# Tuning a helical minibinder against an allophanate hydrolase domain protein

The starting design is a helical minibinder of 73 residues, and the modelling cannot settle on how it sits against its target, an allophanate hydrolase C-terminal domain-containing protein from Pseudonocardiaceae. All structures and outcomes here are predicted by computation, and none has been measured.

Target sequence: MTLMFFNGGAMRGEPLHHLLEGAPFVAEAKTAPKYRFYAVGDQCPALYPVSHGGAAVIGEVYDVSLDDLRDKVLPSEPHELELGVVELADGSSAFAMLLRRPYTSHVALRDITDVGDWRAYKASA

Starting binder: SVLKELIDTYEEYVKTGDVEKFVEDLEEALEKTDDLRIASLILNGIFNWSSPSFLKSFYKYAKWLYERELANQ

Each step makes one substitution in the current lead, meaning the best design so far, and is compared with it. A substitution is carried forward only if it scores above that lead.

## Helix 3 and the helices before it

The first step puts methionine in place of Asn44, on binder helix 3. With the starting pose uncertain, the asparagine has no contacts that can be assigned. The variant scores below the current lead. Its own placement is just as unclear, so contacts cannot explain the drop.

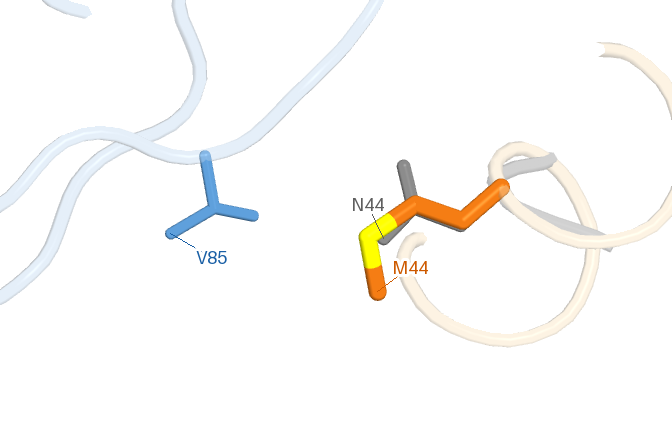
Methionine in place of Asn44 near target Val85, with the old binder laid onto the new pose, the old side chain in gray, the new one in orange and the target in blue. These views use one predicted model apiece and draw its polar contacts as dashes; the description keeps to bonds found in a majority of the models.

Next comes proline in place of binder Leu36, which lies early in helix 3 and likewise has no known partner. This scores below the lead and yields no dependable pose. Proline restricts the backbone and offers less nonpolar reach than leucine, and either could matter.

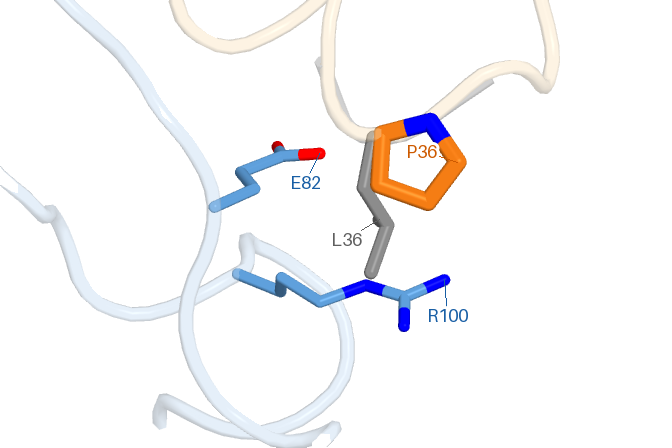
Proline in place of Leu36, with target Glu82 and Arg100 and the old binder overlaid on the new pose.

On binder helix 2, tyrosine goes in place of Glu27, whose contacts are undefined. Trading the acid for an aromatic ring scores below the lead. The complex stays unresolved and offers no structural reason.

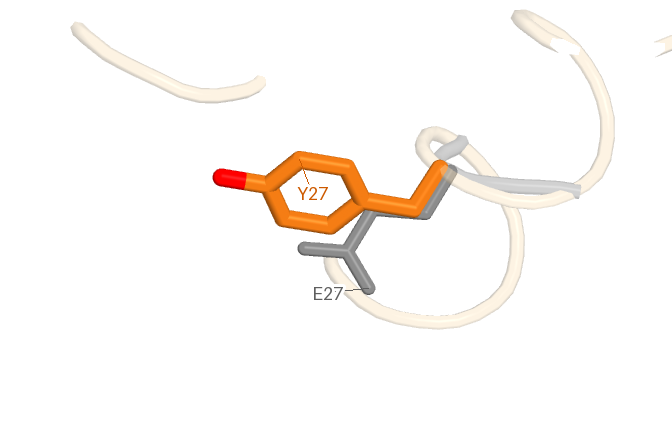
Tyrosine in place of Glu27, with the old binder overlaid on the new pose and no target residue near enough to draw.

Leucine in place of Arg37 removes a positive charge, with no established partner, from binder helix 3. The design scores about level with the lead and still lacks a reliable pose, suggesting that this charge alone is not the obstacle.

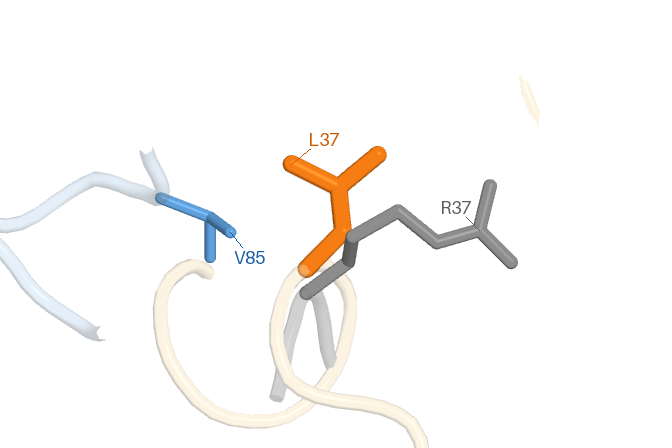
Leucine in place of Arg37, shown with target Val85.

Back at binder Asn44, still without assigned contacts, the substitution is leucine. The result scores below the lead, its placement uncertain. Leucine is close to asparagine in size, so losing the polar amide is a plausible cause.

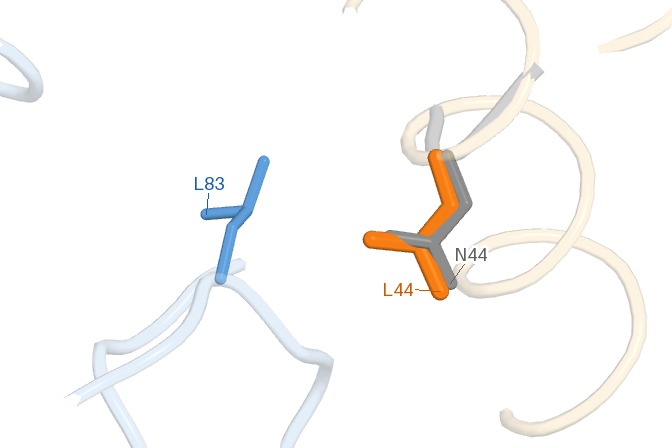
Leucine in place of Asn44, with target Leu83 and the old binder superposed on the new pose.

Methionine in place of binder Leu36 exchanges one nonpolar side chain for another, in surroundings that remain unknown. It scores on a par with the lead. No firm pose emerges, but flexible methionine may be able to fill much the same space as leucine.

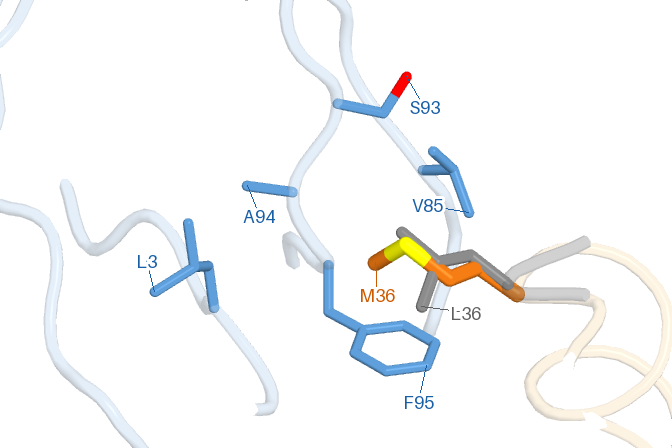
Methionine in place of Leu36, with target Leu3, Val85, Ser93, Ala94 and Phe95.

Aspartate in place of the same Leu36 introduces a short, charged side chain. This variant scores below the lead. There are no trustworthy contacts to inspect, though the result would fit a position that prefers a nonpolar residue.

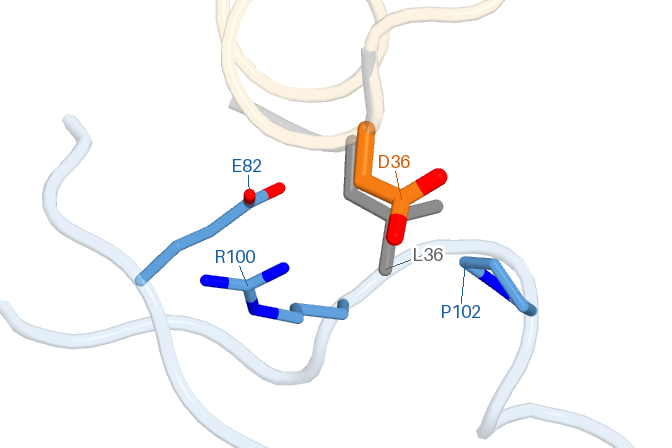
Aspartate in place of Leu36, with target Glu82, Arg100 and Pro102 and the old binder overlaid on the new pose.

Valine in place of binder Leu36 keeps the hydrocarbon character in a shorter form. It scores below the lead, with the docking again undecided. Being nonpolar is apparently insufficient: valine reaches less far, and its branch next to the backbone is less suited to a helix.

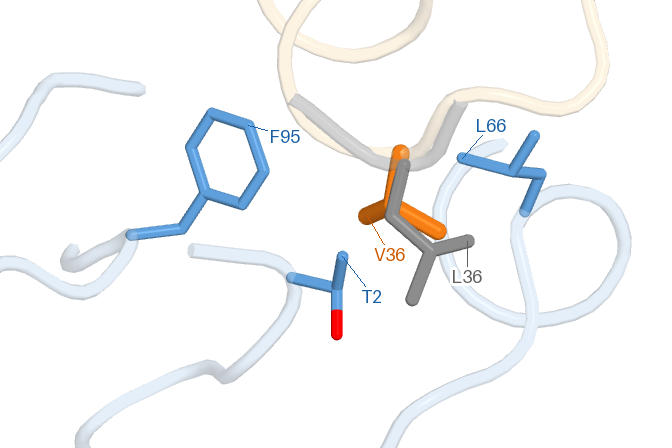
Valine in place of Leu36, with target Thr2, Leu66 and Phe95 and the old binder superposed on the new pose.

With phenylalanine in place of Leu36, the binder carries a larger, aromatic side chain there. The design scores below the lead and finds no convincing placement. A rigid ring may be too bulky or too flat to stand in for leucine.

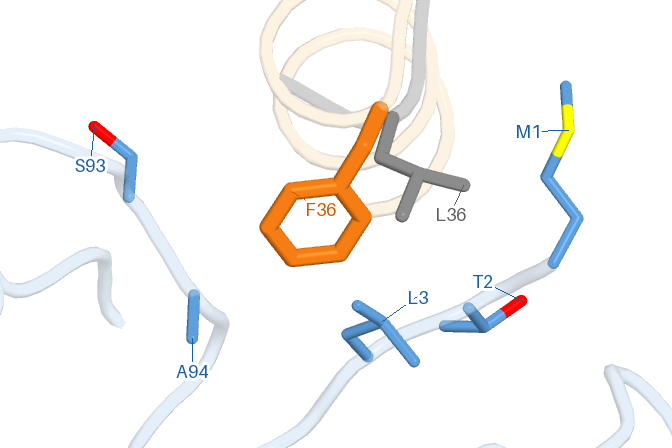
Phenylalanine in place of Leu36, with target Met1, Thr2, Leu3, Ser93 and Ala94 and the old binder overlaid on the new pose.

Glutamine in place of binder Leu36 offers roughly methionine's length with a polar tip. It scores below the lead, and the pose remains doubtful. Since only methionine matches leucine, the likely preference is for a medium-sized, adaptable, nonpolar side chain.

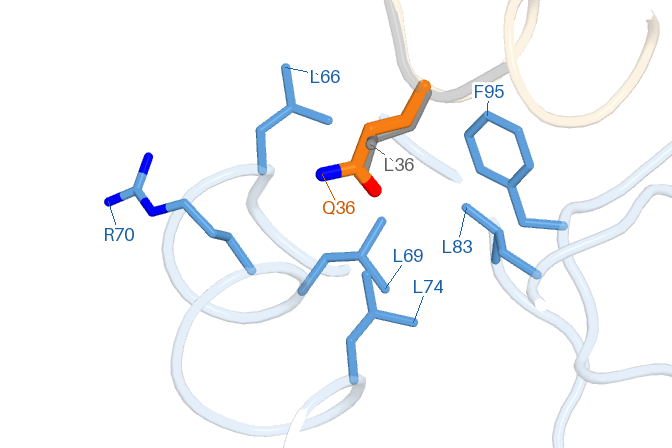
Glutamine in place of Leu36, with target Leu66, Leu69, Arg70, Leu74, Leu83 and Phe95 and the old binder laid onto the new pose.

On binder helix 1, valine goes in place of Leu6, another residue without assignable contacts. The two designs score about the same. The valine makes no consistent contact with the target, which may be why the trim matters little.

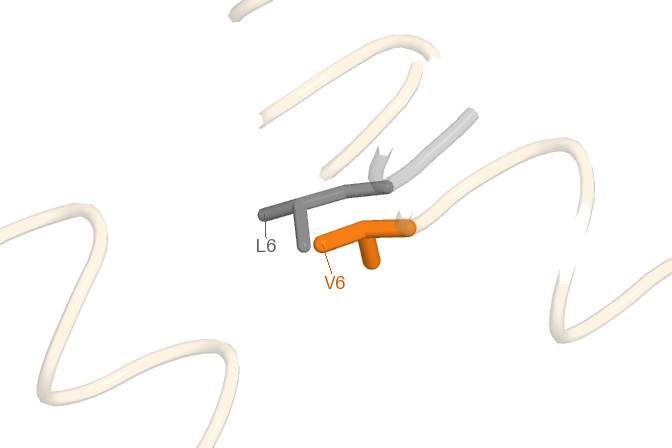
Valine in place of Leu6, with no target residue close enough to show.

Phenylalanine in place of binder Asn44 swaps the small amide, its partners still unknown, for a ring. This scores below the lead and leaves the pose unsettled. Methionine, leucine and phenylalanine have now all lost ground here, hinting that asparagine's hydrogen bonding matters.

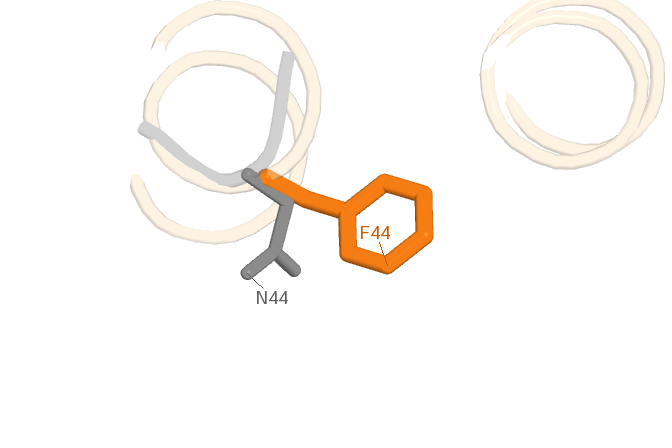
Phenylalanine in place of Asn44, with the old binder overlaid on the new pose and no target residue within drawing range.

## The far end of helix 3, and helix 4

Aspartate goes in place of Asn48, further along binder helix 3, where the asparagine has no defined contacts. The variant scores far above the starting design and becomes the current lead. The binder now has a defined pose, in which Asp48 forms a salt bridge with target Arg100. Aspartate and asparagine are nearly the same shape, so the added negative charge is probably what helps fix the helix in one position. Asp48 is carried forward.

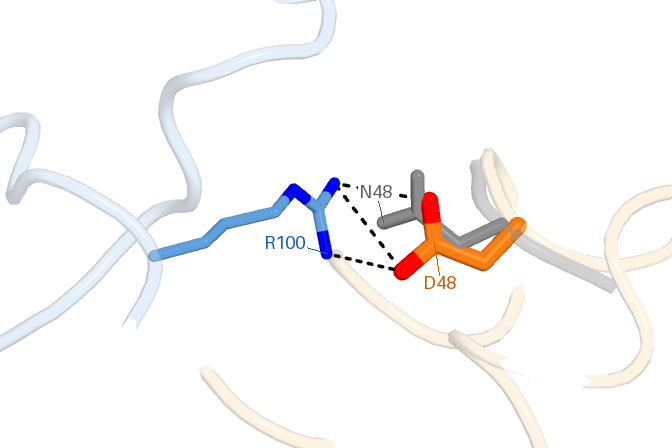
Aspartate in place of Asn48, shown with target Arg100.

The next step puts glutamate in place of Phe54, on binder helix 4, whose ring rests against target Arg100 and Tyr103. It scores far below the current lead. The glutamate still lies against Arg100, but no salt bridge appears and the Tyr103 contact is gone. This patch seems to need a broad aromatic face, which can cover both a tyrosine and the flat end of an arginine. A nearby positive charge does not automatically call for an acid.

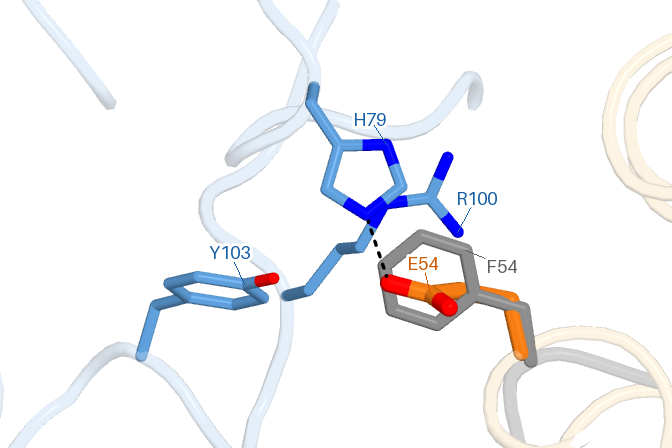
Glutamate in place of Phe54, with target His79, Arg100 and Tyr103.

Arginine in place of Phe47, on binder helix 3, replaces a ring that sits against target Arg70, Leu74 and Pro75. The design scores above the lead and takes over, carrying both Arg47 and Asp48. The arginine keeps contact with target Leu74 and donates hydrogen bonds to the backbone of target Leu74, Glu77 and Leu81. Elsewhere, binder Glu27 gains a salt bridge with target Arg70, binder Ile46 settles against that same arginine, and binder Leu30 meets target Leu66.

The likely explanation is that arginine's long stem preserves some packing while its tip reaches backbone carbonyls that phenylalanine cannot hydrogen bond with. That appears to outweigh having a positive charge close to target Arg100, a repulsion that binder Asp48 may soften.

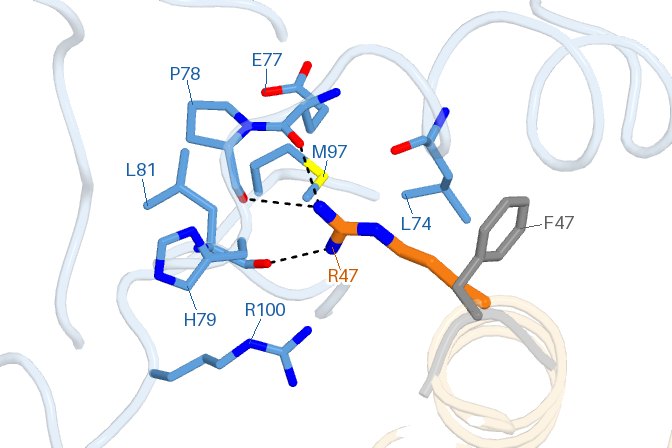
Arginine in place of Phe47, with target Leu74, Glu77, Pro78, His79, Leu81, Met97 and Arg100.

## Helix 2 and the early turns of helix 3

Lysine in place of Glu31 reverses a charge on binder helix 2, where the glutamate has no persistent contact with the target. It scores about even with the current lead. The lysine finds no regular partner either, so the position probably lies outside the working interface.

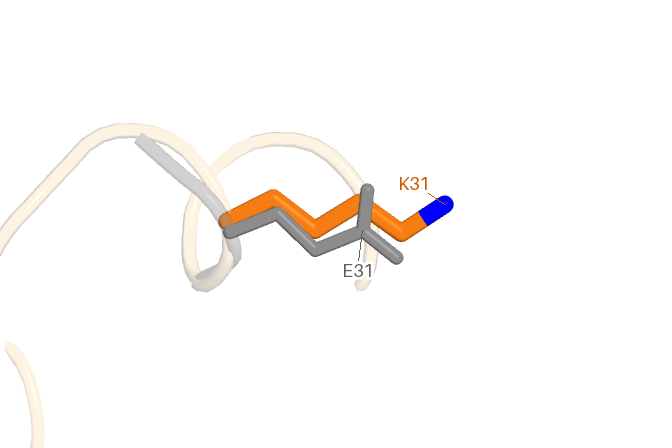
Lysine in place of Glu31, with no target residue near enough to appear.

Glutamine goes in place of binder Ala39, a helix 3 residue that touches target Phe95. The result scores much the same as the lead, so alanine stays. Glutamine keeps the Phe95 contact and also reaches target Leu66. There is evidently room for it, but the extra contact may only offset the cost of confining a flexible, polar side chain.

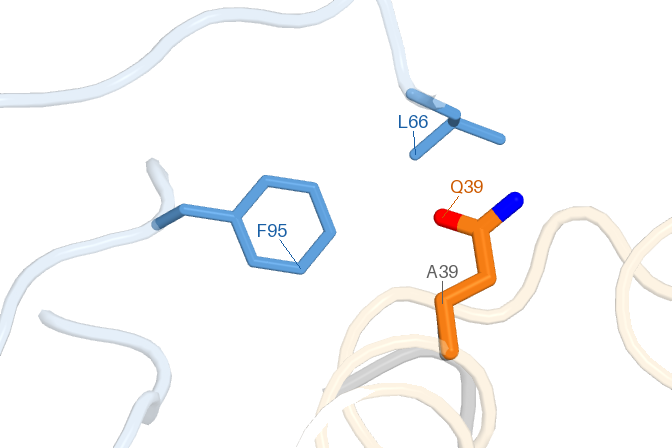
Glutamine in place of Ala39, with target Leu66 and Phe95.

Threonine in place of binder Glu27 replaces the acid that pairs with target Arg70. This scores roughly level with the lead and is not kept. Threonine only grazes the arginine, so the salt bridge seems to contribute little, as is common for ion pairs exposed to water. The earlier drop with tyrosine, in the starting design, may therefore reflect the ring more than the lost charge.

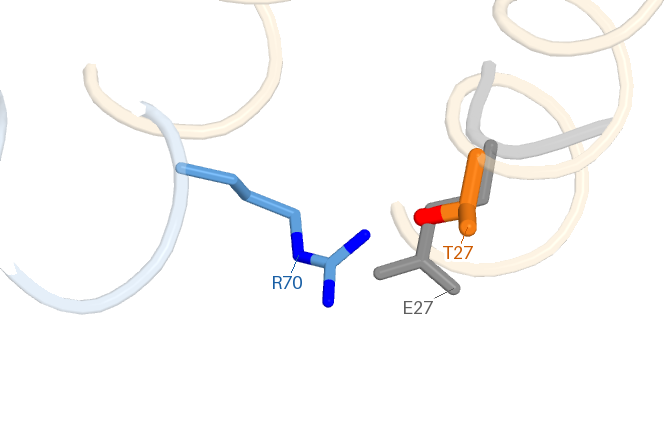
Threonine in place of Glu27, shown with target Arg70.

Glutamine in place of Ser40 lengthens a binder helix 3 side chain that nestles against target Leu83, Gly84 and Phe95. The variant scores far below the lead. Glutamine touches target Leu83, Val85 and Phe95 but not Gly84, and binder Arg37 now meets Val85 too. Meanwhile binder Ala39 loses target Phe95, and binder Glu27 loses its bridge to target Arg70. The pattern suggests that the longer side chain does not fit where serine does and shifts the binder on the target.

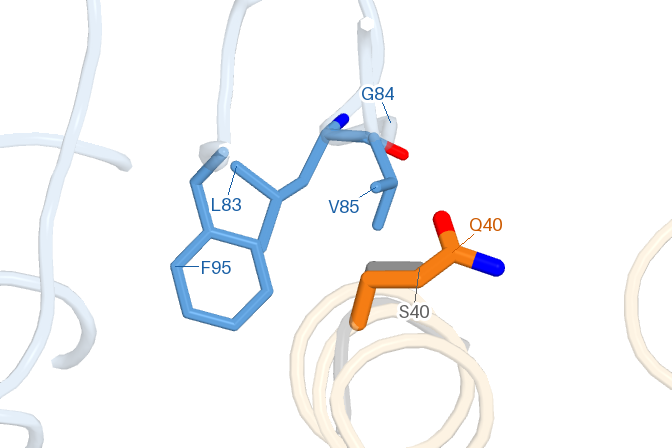
Glutamine in place of Ser40, with target Leu83, Gly84, Val85 and Phe95.

## The interface as a whole

The best design overall has arginine in place of Phe47 and aspartate in place of Asn48. It scores far above the start, and its interface is predicted with confidence.

Final binder: SVLKELIDTYEEYVKTGDVEKFVEDLEEALEKTDDLRIASLILNGIRDWSSPSFLKSFYKYAKWLYERELANQ

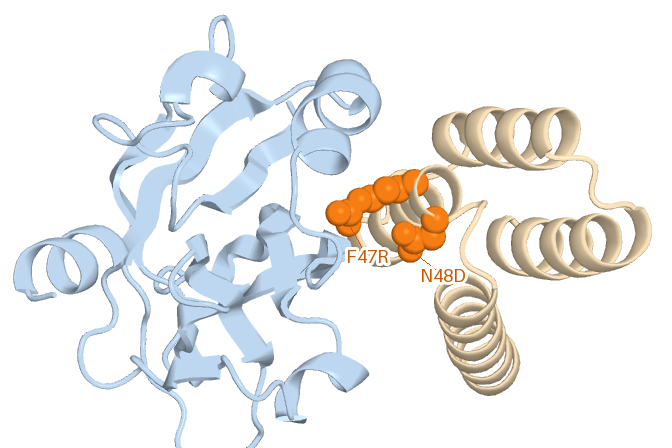
The final complex, with the target in pale blue, the binder in pale orange and the substituted Arg47 and Asp48 side chains as orange spheres.

The predictions favor a binder that lays helix 3 across a largely nonpolar stretch of the target and secures one end with polar contacts. At that end, binder position 48 does best with a short acid facing target Arg100, the source of the largest gain. Position 47 benefits from a long hydrogen bond donor that reaches the backbone of target Leu74, Glu77 and Leu81.

Along the rest of the helix, size and shape appear to matter. Binder Leu36 lies against target Val85, Ser93 and Phe95, and binder Asn44 hydrogen bonds to the backbone of target Leu83. These contacts fit the preference for leucine or methionine at 36 and the amide at 44, although both positions were varied only before a pose was established. Position 40 favors small serine over glutamine opposite target Gly84. Binder Leu43 covers target Leu69, Arg70 and Leu83, with binder Leu30 and Ile46 adding packing nearby, but none of these was varied. On helix 4, the predictions favor keeping the ring of Phe54 against target Arg100 and Tyr103.

The binder substitutions to avoid are glutamate at 54, glutamine at 40, nonpolar replacements at 44, tyrosine at 27, and proline, valine, phenylalanine or polar residues at 36. Positions 6, 31, 37 and 39 tolerate the substitutions tried, as does 27 with threonine. Predicted binding seems to depend less on adding contacts than on a close nonpolar fit along helix 3 and well-placed polar groups at 44, 47 and 48.